# A nanobody against a bacterial TUDOR domain protein

Our target is the bacterial hypervirulence associated protein TUDOR domain-containing protein.

Here is its sequence: MTRRFDVGDHVSWNSEAGRVSGTISRVHTRDFTFRGRTRRASEDEPQYEIKSDRTDHVAVHKDGSLTRASGDG

And here is the starting nanobody, numbered sequentially rather than by an antibody scheme: EVQLVESGGGVVQPGGSLRLSCAASGFTFNILRDSWVRQAPGKGPEWVSSIIPSGGRTMYADSVKGRFTISRDNSKNTLYLQMNSLRPEDTALYYCAKDNGSLGSSWRSSQGTLVTVSS

The predicted pose of the binder on its target:
Amino acid sequence: MTRRFDVGDHVSWNSEAGRVSGTISRVHTRDFTFRGRTRRASEDEPQYEIKSDRTDHVAVHKDGSLTRASGDG
Amino acid sequence: EVQLVESGGGVVQPGGSLRLSCAASGFTFNILRDSWVRQAPGKGPEWVSSIIPSGGRTMYADSVKGRFTISRDNSKNTLYLQMNSLRPEDTALYYCAKDNGSLGSSWRSSQGTLVTVSS
């Protein structure tokens, strides 16, 4: 499956605090460590590191959890 | 057709400064964000900083916050990155990108400008 997003893209996703947005800071296509835990990733199932727009929070999400954000871009 | 040309890279010692420029030519519409992205040798691309078209909102990766400043000059259609207190880990190929707000569409430089931080 072709990945839909690249580093620098503005995206949104659902969080416990509601709909949030951020900038993709890295794309993982191999297994990686995030906050002390090993996370699985591959070329077919990449995971995206995302820096939140509003906070210093960094999240990791799969392609299917993300939507391209429009907004105050 | 939009073309992006980076300049200002070079070799500097740790603690040094460089100012990168990204001159855009051609006609651009619906620009949502300008960004700097870097790629260190043997590593994947990493987002560095973004600025919205008005210039009023800037965003930085944690690794560069407080040391790098993104800006733009709309009259010259040019994006800048002021890099201070440079570290060896900042060594990378730096390139700019413009997000046009379409699904997956953006203009990205193919060339970049190389920054090497070495004693």
């Amino acid at each position: 499956m072709t990945r839909r997003f690249d580093v620098g893209d503005h995206v949104s996703w659902n969080s416990e605090a509601g709909r949030v947005s951020g900038t993709i800071s890295r794309v993982h296509t191999r297994d990686f460590t995030f906050r002390g835990r090993t996370r699985r990733a591959s070329e077919d199932e990449p995971q995206y590191e995302i820096k939140s727009d509003r906070t210093d929070h960094v999240a990791v999400h799969k392609d299917g959890s993300l939507t391209r954000a429009s907004g105050d871009g | 057709e939009v073309q992006l040309v980076e300049s200002g890279g070079g070799v500097v010692q740790p603690g040094g400064s460089l100012r990168l420029s990204c001159a855009a030519s051609g006609f651009t519409f619906n620009i949502l964000r300008d960004s700097w992205v870097r790629q260190a040798p043997g590593k994947g691309p990493e987002w560095v900083s973004s600025i919205i078209p008005s210039g009023g909102r800037t965003m930085y990766a944690d690794s560069v916050k407080g040391r790098f400043t993104i800006s733009r000059d709309n009259s010259k259609n040019t994006l800048y990155l002021q890099m201070n207190s440079l570290r060896p880990e900042d060594t990378a190929l730096y390139y700019c990108a413009k997000d046009n707000g379409s699904l997956g569409s953006s203009w990205r430089s193919s060339q970049g400008t190389l920054v090497t931080v070495s004693s």

Every structure and effect we discuss is computed, and none has been confirmed by experiment.

## CDR1 and the strand after CDR2

Following F29V, in CDR1, the binder is predicted to bind the target far more weakly. F29 makes no steady contact with the target, yet with valine there the binder can no longer be placed with confidence. Perhaps the ring supports the loop in this sequence, though the contacts cannot tell us. The starting design remains the parent, the one we build on.

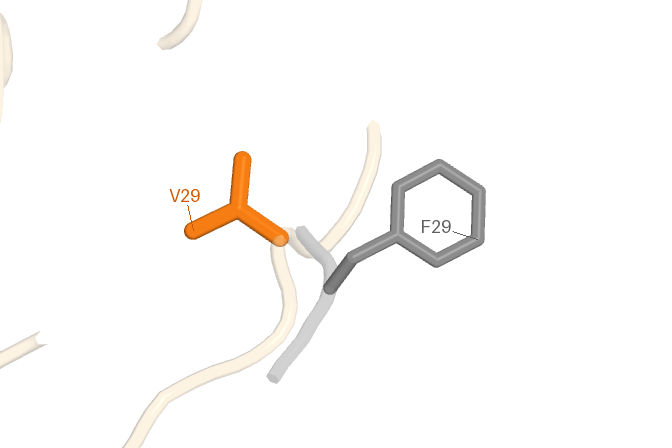
F29V, with the variant laid onto the parent's pose and the old side chain gray, the new one orange; target residues, blue in these close-ups, are too distant to draw here. These views use one predicted model apiece and draw its polar contacts as dashes; some don't hold up in repeat predictions, and the text doesn't count them.

Next we assess M59Y, on the strand after CDR2, and this design is predicted to bind more strongly than the parent. The methionine has no lasting partner. Tyrosine rests against target D53 and hydrogen bonds to the backbone of G73, the target's last residue. A broad ring with a polar tip plausibly suits this polar patch, and we carry Y59 forward.

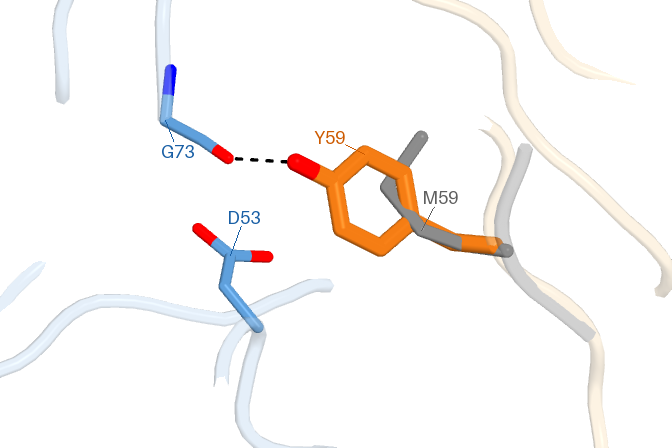
M59Y, with target D53 and G73.

N30S, back in CDR1, probably leaves the binder holding the target more tightly, according to the prediction. Neither side chain engages the target, so the effect looks indirect. Elsewhere, binder Y59 settles against target G73, and binder S102 gains a backbone-to-backbone hydrogen bond with target A69, while binder K65 loses its salt bridge to target D56. S30 joins the parent.

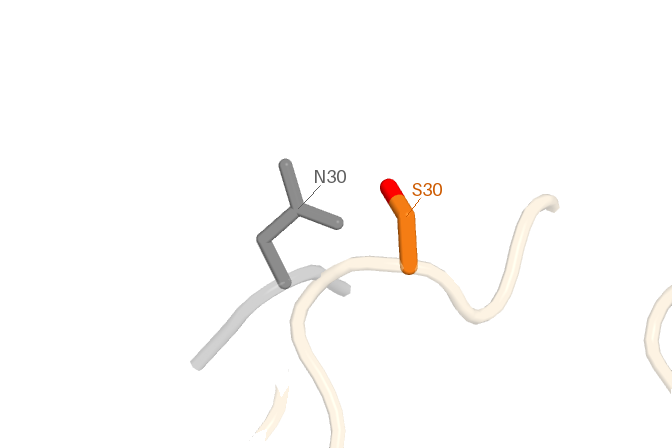
N30S, with no target residue near enough to draw.

## The loops facing the target's C-terminal tail

With S102V, in CDR3, predicted binding is weaker. The backbone bond to target A69 disappears, and binder Y59 loses its hold on target G73. Valine has the same backbone groups as serine, so we might infer that its bulkier side chain changes how the loop lies. We keep S102.

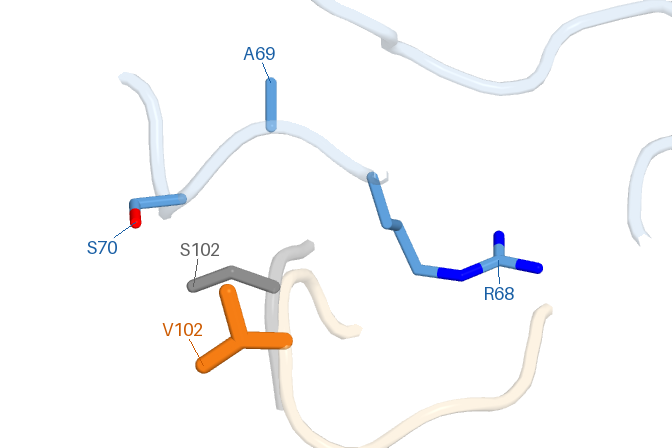
S102V, with target R68, A69 and S70.

Now consider Y59M together with G101S and L103S in CDR3, a design computed to bind less strongly than the parent. S101 gains a hydrogen bond to the backbone of target A69, and position 103 has no steady contact either way. But M59 only grazes target D53 and lets go of target G73. Binder R33, I52 and S102 also lose contacts along the target's tail. Giving up the tyrosine is a likely cost, though we cannot separate the three mutations, and none is kept.

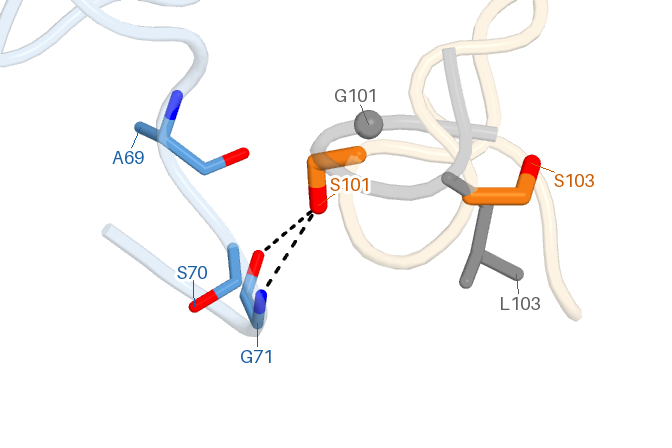
G101S and L103S, with target A69, S70 and G71.

R57N, in CDR2, is expected to leave the binder bound less tightly. The arginine only brushes target D72, and asparagine finds no steady partner. Meanwhile binder R33 loses its hydrogen bond to the backbone of target G8. A positive charge may be useful near this acidic tail even without a salt bridge. R57 stays.

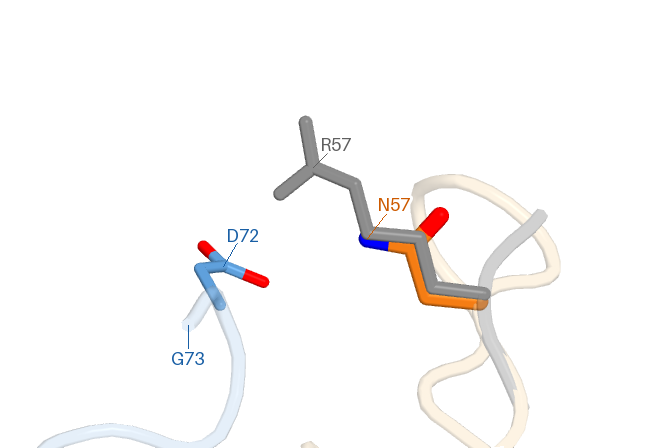
R57N, with target D72 and G73.

Following R33Y, in CDR1, the binder is predicted to bind far more weakly. In the parent, the arginine lies against target H10 and G71 and hydrogen bonds to target T23 and the backbone of target G8. With tyrosine, no reliable arrangement of the complex emerges. A stiff, neutral ring presumably cannot replace a flexible, charged side chain with several hydrogen bond donors, and we keep R33.

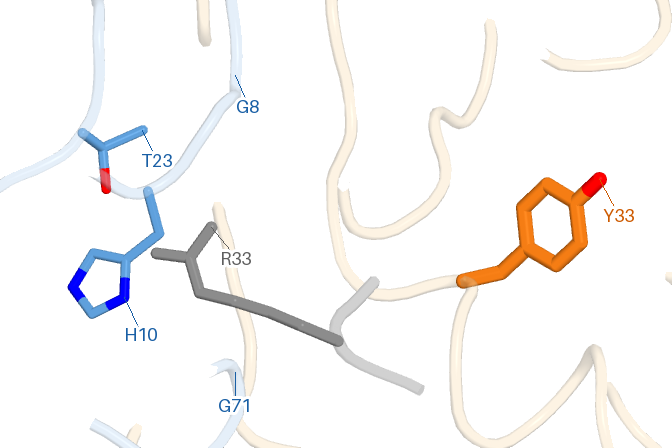
R33Y, with the variant laid onto the parent's pose beside target G8, H10, T23 and G71.

When we assess G101E, in CDR3, the modelled binding is much weaker than the parent's. Glycine skims the target from R68 to G71. Glutamate presses against target S70 and hydrogen bonds to it, and binder S106 gains a bond to target D9. Binder R33 trades its contacts with target G8 and G71 for a hydrogen bond to target H10 and a salt bridge to target D53, while binder Y59 stops leaning on target G73.

So new contacts need not mean a better design. One possible cost is the added negative charge near an acidic tail. G101 stays.

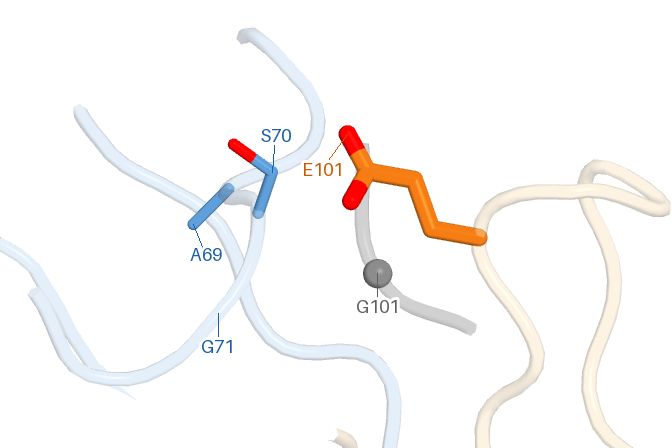
G101E, with target A69, S70 and G71.

## Around the target's H10

D34T, at the end of CDR1, probably tightens binding, going by the prediction. Neither residue has a steady target contact, but the binder shifts its position. Its W107 gains a hydrogen bond to the backbone of target V7, and its R108 approaches the like-charged target R3. Binder R33 and Y59 release target G71 and G73, respectively. Removing an acid may help the binder seat itself, although these mixed changes offer no clear explanation. We carry T34 forward.

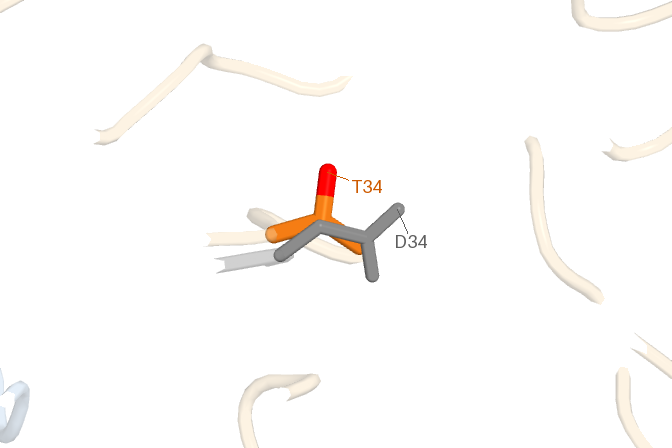
D34T, with no target residue close enough to show.

After I52F, in CDR2, the binder is predicted to bind about as strongly as before. In this parent the isoleucine has no steady partner, whereas phenylalanine reaches target H10 and G73. At the same time, binder W47 comes off target G8, and binder R57 moves away from the like-charged target R54. The gains and losses may simply cancel, and the parent keeps I52.

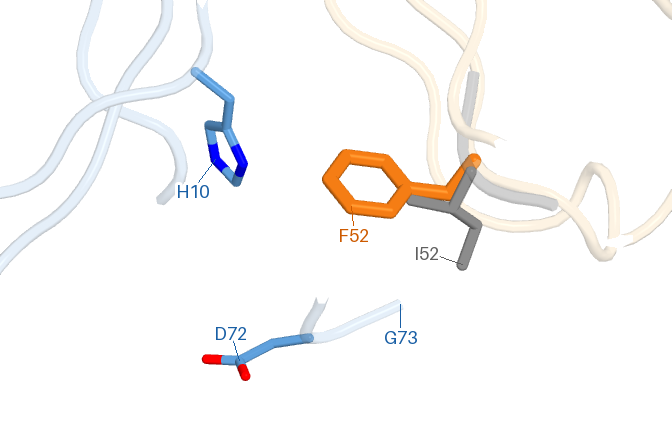
I52F, with target H10, D72 and G73.

We assess R33Y again, now alongside T34, and the design is computed to bind far less strongly than the parent. Here the arginine's only steady contact is with target H10, yet replacing it again leaves the binder's placement uncertain. That suggests it supplies more than packing, perhaps a broader attraction to the nearby acids. R33 remains.

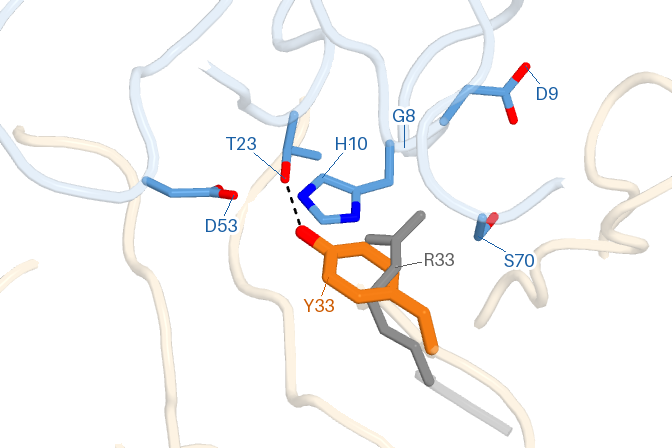
R33Y, with target G8, D9, H10, T23, D53 and S70.

Together, F29V, I52F and the CDR3 mutation D99N are expected to leave the binder bound more tightly. Position 29 still has no steady contact, F52 lies against target H10, and binder R57 again moves clear of target R54. Where D99 only grazes target S70, N99 hydrogen bonds to the backbone of target G73.

Turning an acid into an amide removes a negative charge and adds a donor, which should suit this tail. Still, no design tests D99N alone, so the credit belongs to the combination. Notice that F29V, so costly in the starting design, is accommodated here. All three mutations enter the parent.

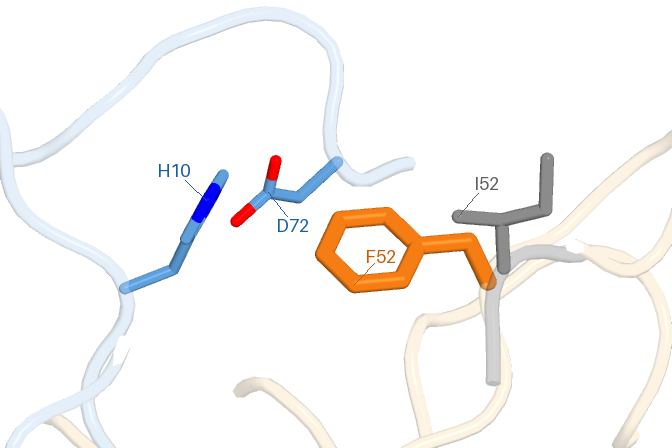
I52F, with target H10 and D72.

## CDR3 and the target's two ends

Following I31Q in CDR1, with N99Q and R108K in CDR3, predicted binding is weaker. I31's slight touch on target G73 goes, as do N99's hydrogen bond to that residue and R108's salt bridge to target D6. Lysine avoids the like charge of target R3, but binder W107 also loses its bond to target V7. Even conservative swaps alter reach and bonding geometry, which may matter here, though we cannot single one out. The parent stands.

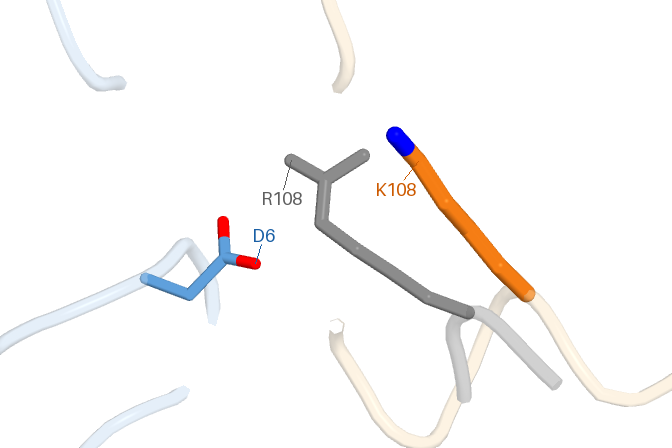
R108K, with target D6.

Turning to S102Y, we find a design modelled to bind less strongly than the parent. The serine's backbone now hydrogen bonds to target R68, and tyrosine makes no steady contact. Both valine and tyrosine therefore lose a backbone bond at this position, suggesting that a small residue helps the loop approach the target. We keep serine.

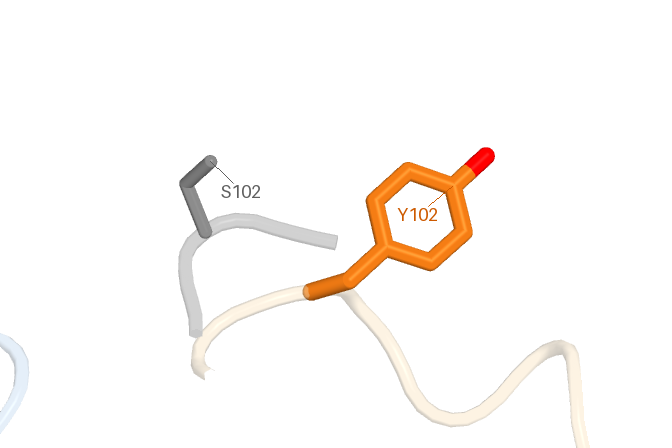
S102Y, with the parent laid onto the new pose and no target residue near enough to draw.

P53K in CDR2, combined with Y59A and N99H, probably leaves binding much looser, by the prediction. Binder K53 rests on target D72, as the proline does. A59 loses the ring's contact with target D53, and H99 gives up target G73 to lie against target G8 and bond to its backbone. Losing the tyrosine, redirecting position 99 and freeing a loop stiffened by proline could each contribute. None of these mutations is kept.

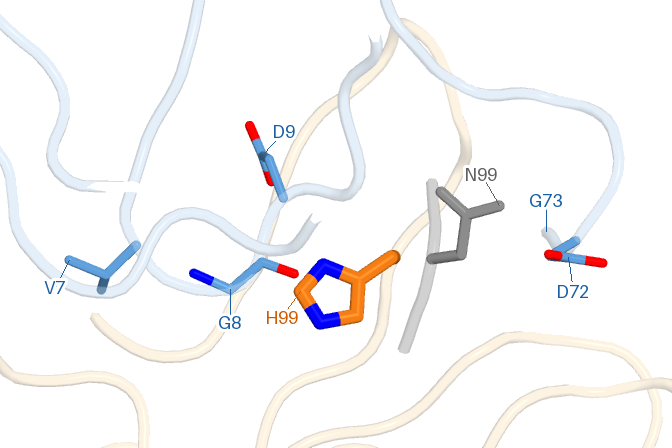
N99H, with target V7, G8, D9, D72 and G73.

With I31S and R33Y in CDR1 and W107I in CDR3, the binder is predicted to bind far more weakly. Y33 does find a place, against target H10 and T23, with a hydrogen bond to the latter. But it lacks arginine's bond to target G8, along with the salt bridge and backbone bond to target D72. S31 loses the light contact with target G73, and I107, lacking tryptophan's ring NH, loses the bond to target V7.

The whole binder shifts, drawing its W47 off target G8 and loosening its D62 against target K51. The result agrees with the earlier R33Y designs, though the other mutations may share the cost. The parent is unchanged.

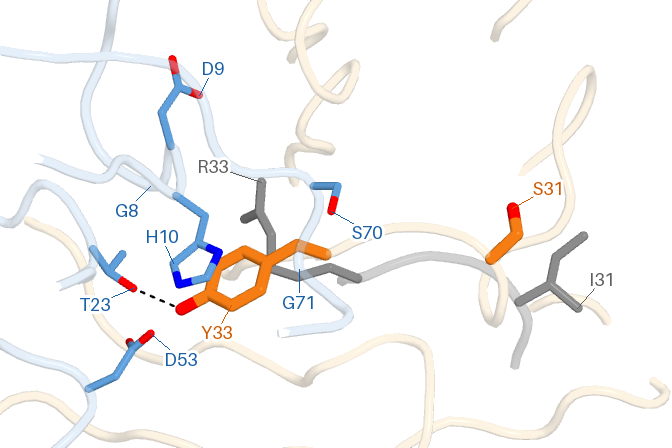
R33Y and I31S, with target residues including G8, H10, T23 and G71.

## The whole interface

The best design carries F29V, N30S, D34T, I52F, M59Y and D99N. It is predicted to bind far more strongly than the starting nanobody, with a confidently modelled interface.

Here is its sequence: EVQLVESGGGVVQPGGSLRLSCAASGFTVSILRTSWVRQAPGKGPEWVSSIFPSGGRTYYADSVKGRFTISRDNSKNTLYLQMNSLRPEDTALYYCAKNNGSLGSSWRSSQGTLVTVSS

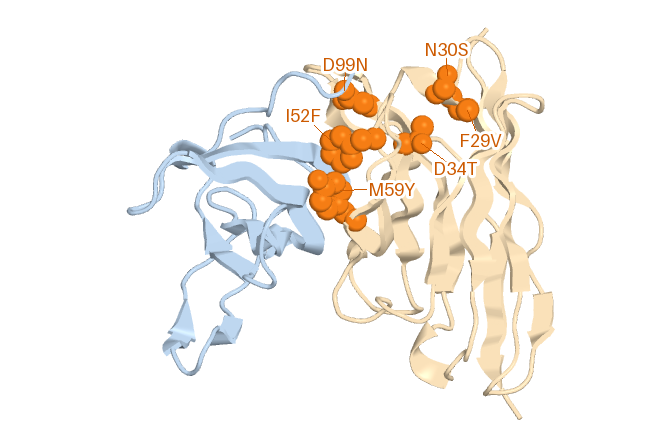
The final complex, with the target pale blue, the binder pale orange and the side chains that differ from the start as orange spheres.

So what does this target want? The predicted complex rests on a framework patch present from the start. Binder V37 and P45 cover target V7, while binder W47 lies across target G8, T23, S25 and K51 and pairs its backbone with that of S25. Binder E46 and D62 form salt bridges with target R26 and K51. No mutation tests these positions.

Among the loops, the predictions most clearly favor arginine over tyrosine at binder position 33, where it links target G8, H10 and D72. They favor tyrosine at binder 59, against target D53, along with arginine at 57, glycine at 101 and serine at 102. Binder S30 and T34 appear to help indirectly.

Other preferences rest on combined mutations: an aromatic ring at binder 52 against target H10, a short neutral amide at binder 99 for target G73, tryptophan at binder 107 for the backbone of target V7, and arginine at binder 108 for target D6.

The predictions argue against glutamate at binder 101, bulkier residues at 102, and F29V on its own in the starting sequence. Overall, they favor a binder that meets the target's acidic tail with positive or neutral hydrogen bond donors, and keeps CDR3 compact where it passes that tail.